Student: The target is a protein-tyrosine-phosphatase from the Parcubacteria group: MPIPDEVLLTQPWLSHILPFLYVGNHQAALDFDLLRNRRIKRMITLMQTDDASIDAVCRQLGISRKQFLIPDGWFEDREGIVCSLLHWIHEGRQAKEAVLVHCVASISRSPALILAYCVWSGMPIEEAMRLIGIHEPAAPVPRTLESFLKCIDCKLPPGYREWFHYRRFGY

The starting minibinder is: QKPAPPEVVEMAKEAFDFADDNGVGPDDPEFQKMLEELMKAAKKYPYLFNRVKMGLIRQFGVGDKFLQELEEKAKQ

Tutor: All structures and binding changes here are a computational model's predictions, not experimental observations.

Student: What does A4Y do to the binder?

Tutor: It is predicted to impair binding severely. A4, in a loop, hydrogen-bonds through its backbone to the target's Y171, and the variant has no reliable pose. Tyrosine could make the same backbone bond, so its bulk may be the problem.

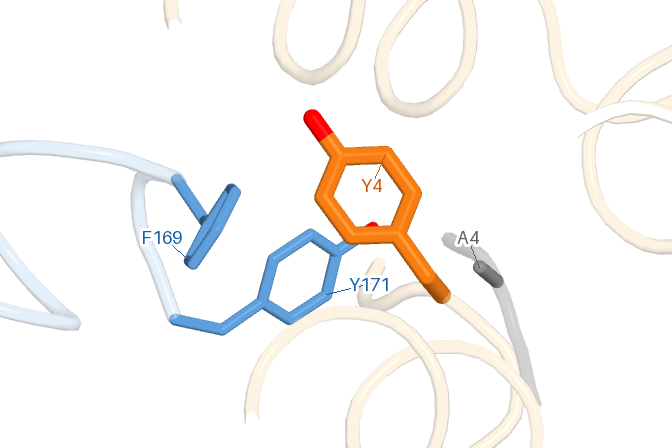
A4Y laid onto the earlier pose near target F169 and Y171, with the old side chain gray, the new one orange and target residues blue. The close-ups each come from a single predicted structure, whose polar contacts are dashed; the text follows the consensus of the predictions, so the two can differ.

Student: And Y47R, in helix 3?

Tutor: Predicted binding is weaker. Y47 rests against the target's Y171, whereas the arginine variant cannot be placed with confidence. A flexible, charged chain probably replaces that aromatic contact poorly.

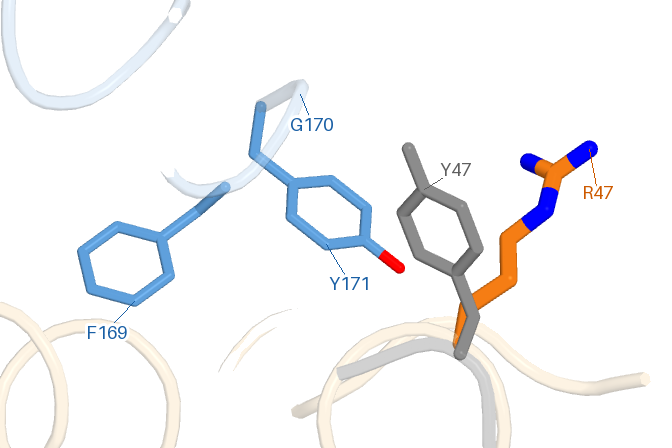
Y47R beside target F169, G170 and Y171.

Student: What about L48F, next door?

Tutor: That substitution is computed to be unfavorable. Leucine nestles against target F169 and Y171, and with phenylalanine the pose becomes uncertain. The larger, rigid ring may not fit, despite being hydrophobic.

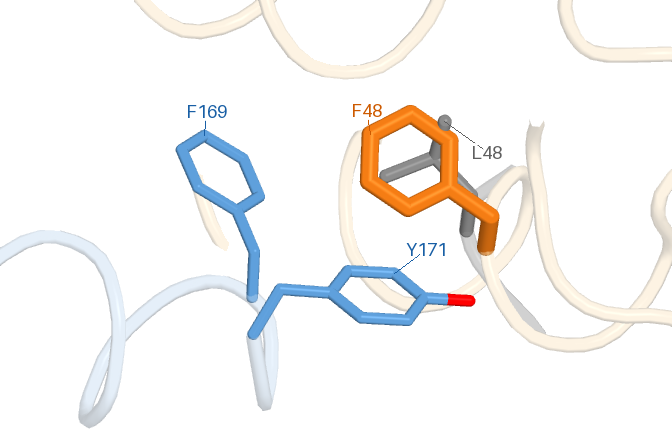
L48F with target F169 and Y171.

Student: How does R58F, further along helix 3, fare?

Tutor: It is predicted to improve binding. Arginine forms a salt bridge with target D5, hydrogen-bonds to the I3 backbone and touches I107. Phenylalanine gives up the polar bonds but lies against target L8, L9, A105 and I107, and covering this nonpolar patch seems worth more. The binder's R51 also picks up a salt bridge to D5. This becomes the baseline.

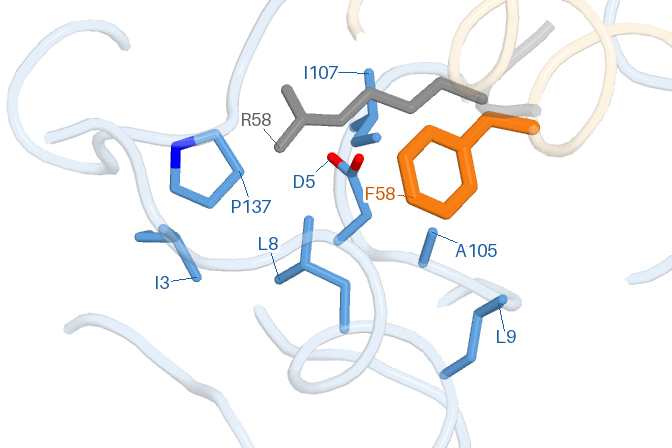
R58F among target I3, D5, L8, L9, A105 and I107.

Student: What happens with F16Y+D17E+N50D+R51P?

Tutor: Predicted binding is much weaker, with no dependable pose. In the baseline, F16 touches target F169, D17 bonds to R161 and H165, and N50 and R51 both engage D5. Proline could disrupt helix 3, and aspartate could repel D5, but this step cannot separate the causes.

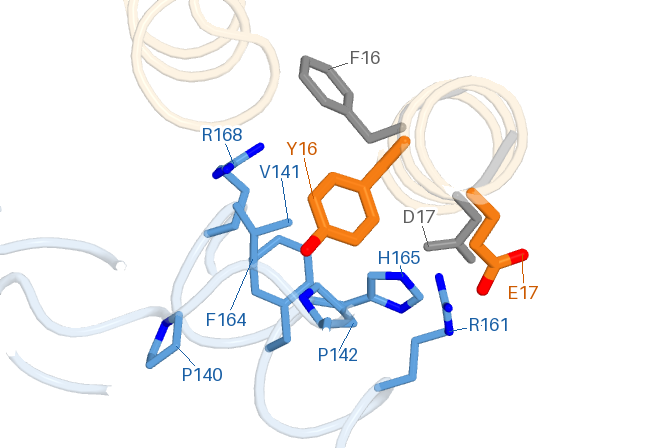
F16Y and D17E laid onto the earlier pose near target R161, F164, H165 and R168.

Student: And R51I by itself?

Tutor: It is expected to hurt badly. Besides pairing with target D5, R51 hydrogen-bonds to the backbone of R167 and R168 and leans on F169. The variant finds no convincing placement, perhaps because this site needs more reach or positive charge than branched isoleucine offers.

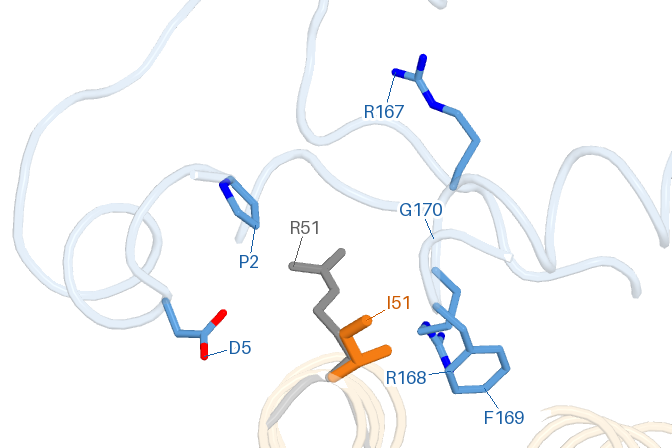
R51I laid onto the earlier pose near target D5, R167, R168 and F169.

Student: What does K13F do in helix 1?

Tutor: It is computed to be favorable. Lysine lies along target H165 and F169 and hydrogen-bonds to the Y171 backbone. Phenylalanine loses that bond but packs against all three residues, and the binder's L48 regains a contact with Y171 lost on R58F. A ring plausibly suits this aromatic cluster, and F13 joins the baseline.

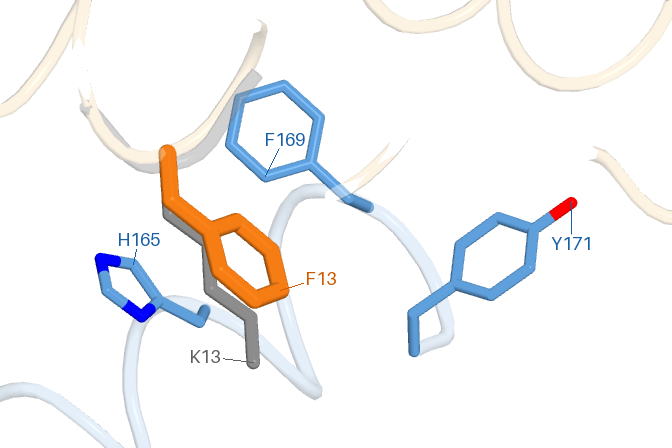
K13F with target H165, F169 and Y171.

Student: How about D17S+L48F+N50Y+Q59E?

Tutor: The combination is predicted to impair binding greatly, and no trustworthy pose emerges. Serine cannot keep D17's salt bridge to target R161, and Q59's contacts with V141 and R168 are also at stake, while N50 only grazes D5. L48F is unfavorable alone, but its share here is unknown.

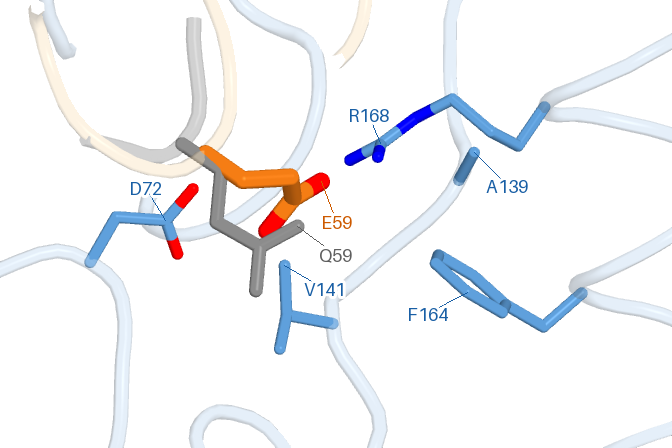
Q59E laid onto the earlier pose near target D72, V141, F164 and R168.

Student: And P3G+F13S+M54Y+G55E?

Tutor: Together they are computed to be strongly unfavorable. Y54 extends methionine's contact with target D5 to E6 and L9, and E55 gains a salt bridge to R168 and touches F169. But S13 keeps only H165, and binder positions 3, 4 and 48 all lose touch with Y171. Loosening the hold on that aromatic cluster may outweigh the gains, though no single substitution can be blamed.

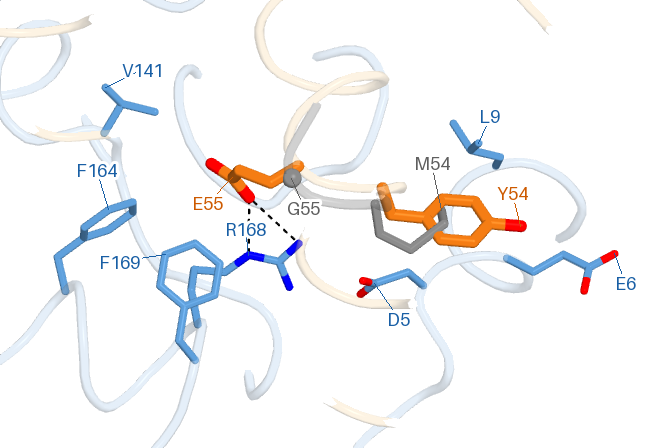
M54Y and G55E with target D5, E6, L9, R168 and F169.

Student: What does L48E give?

Tutor: Much weaker predicted binding, with the pose left unresolved. Glutamate would put a charge where leucine meets the rings of target F169 and Y171. Taken with L48F, this suggests that both shape and nonpolar character matter here.

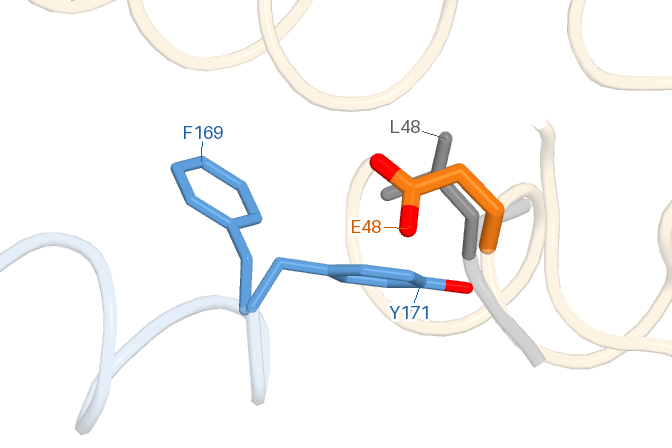
L48E laid onto the earlier pose beside target F169 and Y171.

Student: What about A4M+D20A+D21S+G55S?

Tutor: That set is expected to hurt considerably, and the model cannot settle on a pose. D20 and D21, in helix 1, both form salt bridges with target R161 and hydrogen bonds with R143. Removing their charges is a plausible cause, but position 4 also grows bulkier and G55 gains a side chain near target R168.

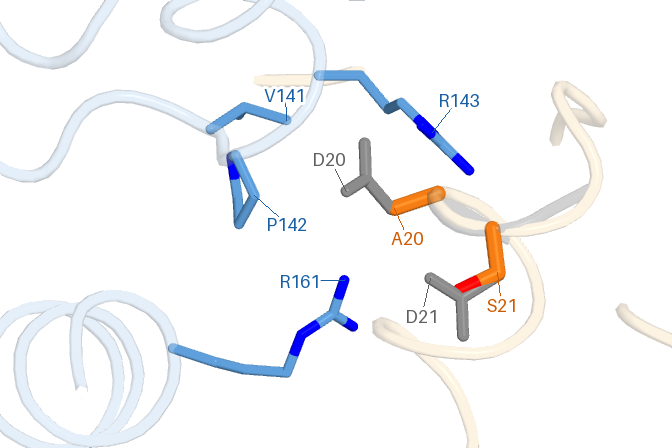
D20A and D21S laid onto the earlier pose near target P142, R143 and R161.

Student: And I57Q, in helix 3?

Tutor: It is predicted to impair binding. Isoleucine only brushes target L9, and glutamine only brushes D5. Such faint contacts do not explain the result.

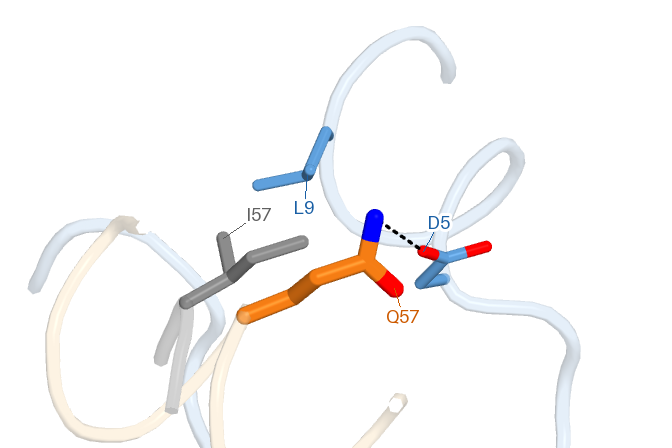
I57Q near target D5 and L9.

Student: How does Q32R+K44D+R51K+F58Y turn out?

Tutor: Predicted binding is stronger, making this the baseline. Y58 keeps the packing on target L8, L9, A105 and I107 and adds a hydrogen bond to the D5 backbone. K51 still touches F169 but lacks arginine's salt bridge and hydrogen bonds, so those appear dispensable here. Positions 32 and 44, in helix 2 and a loop, have no lasting target contact before or after. The new hydroxyl may contribute, but nothing isolates it.

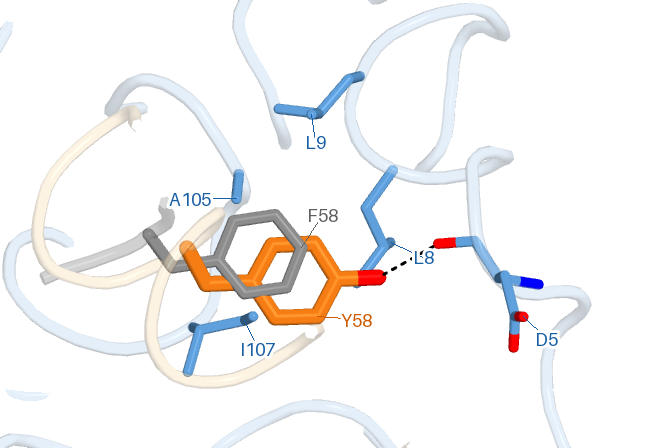
F58Y with target D5, L8, L9, A105 and I107.

Student: What does G55S do alone?

Tutor: Predicted binding is essentially unchanged. Serine rests on target R168, which glycine hardly reaches, while the binder's A12 loses contact with F169. A small side chain seems tolerated, but the baseline keeps glycine.

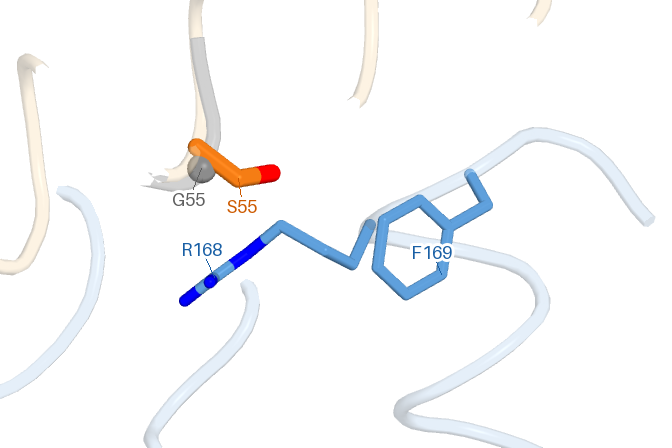
G55S beside target R168 and F169.

Student: And E14K, in helix 1?

Tutor: It is computed to be about neutral and is not kept. Neither residue steadily contacts the target, although the binder's D21 trades its salt bridge with target R143 for a hydrogen bond.

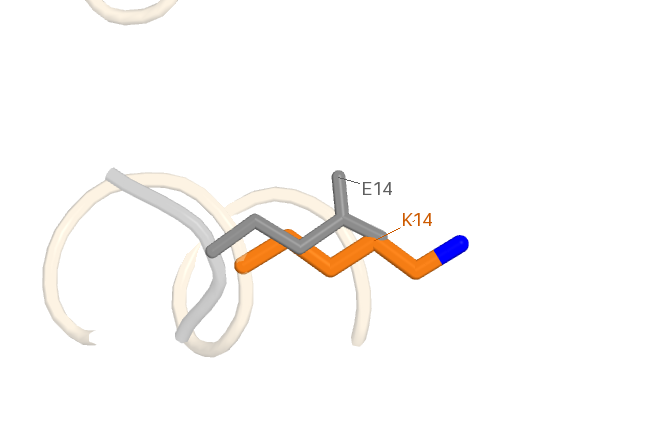
E14K, with no target residue close enough to draw.

Student: What about K65E, in helix 4?

Tutor: It is expected to make little difference, so lysine stays. Neither side chain engages the target, which probably explains why reversing the charge is tolerated.

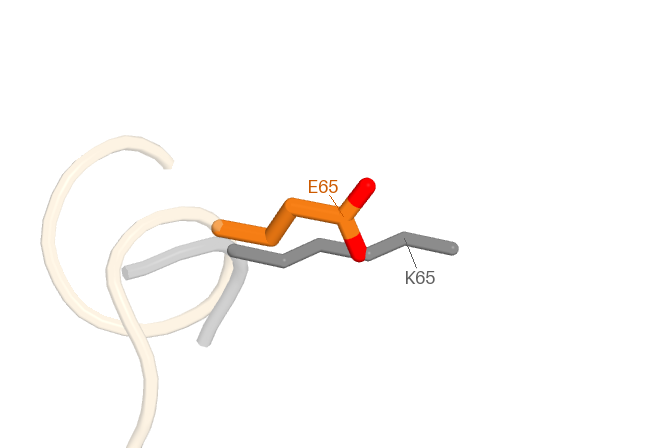
K65E, with no target residue near enough to show.

Student: And M54Y on its own?

Tutor: Predicted binding stays about the same, and methionine remains. Tyrosine again reaches target E6 and L9 as well as D5, so more contact need not mean stronger predicted binding. This also suggests M54Y does not drive the loss in its earlier combination, though the baseline differs.

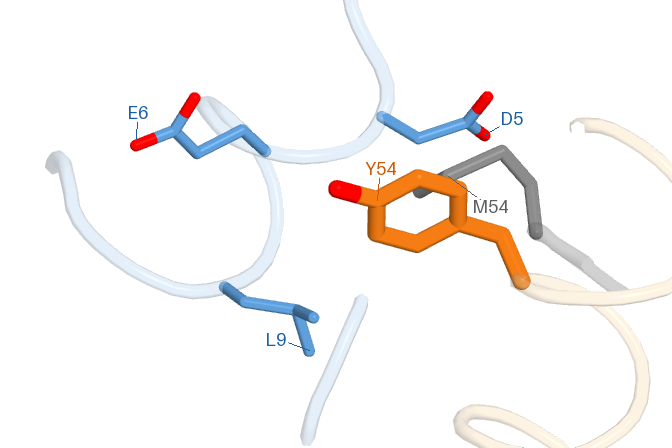
M54Y with target D5, E6 and L9.

Student: Where does that leave the design?

Tutor: The best design carries K13F+Q32R+K44D+R51K+F58Y. Its modelled interface is confident, and predicted binding is much stronger than at the start. Its sequence is: QKPAPPEVVEMAFEAFDFADDNGVGPDDPEFRKMLEELMKAAKDYPYLFNKVKMGLIYQFGVGDKFLQELEEKAKQ

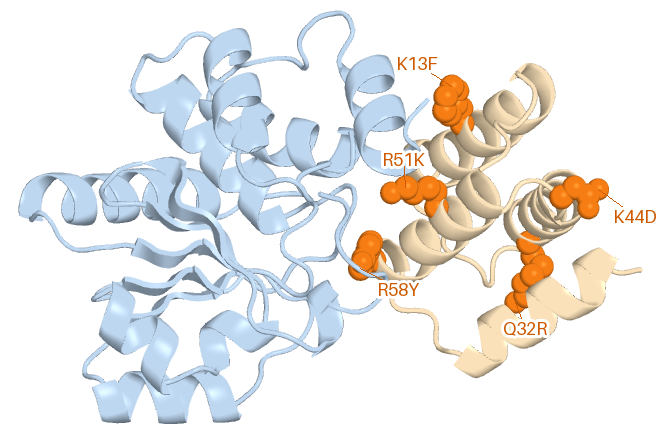
The final complex, with the target pale blue, the binder pale orange and side chains that differ from the start as orange spheres.

Student: So what does this target want from a binder?

Tutor: The predictions favor aromatic side chains at binder position 13, against target H165, F169 and Y171, and at 58, over L8, L9, A105 and I107. Around F169 and Y171, they favor keeping a small residue at 4, tyrosine at 47, leucine at 48 and a long, positive side chain at 51, with V9, A12 and F16 completing the packing.

Binder aspartates 17, 20 and 21 complement target R143 and R161, and Q59 bonds to R168, though these are changed only in combinations. Positions 14, 54, 55 and 65 tolerate the single substitutions tried. The predictions argue against bulk at 4, arginine at 47, a ring or negative charge at 48, isoleucine at 51 and glutamine at 57.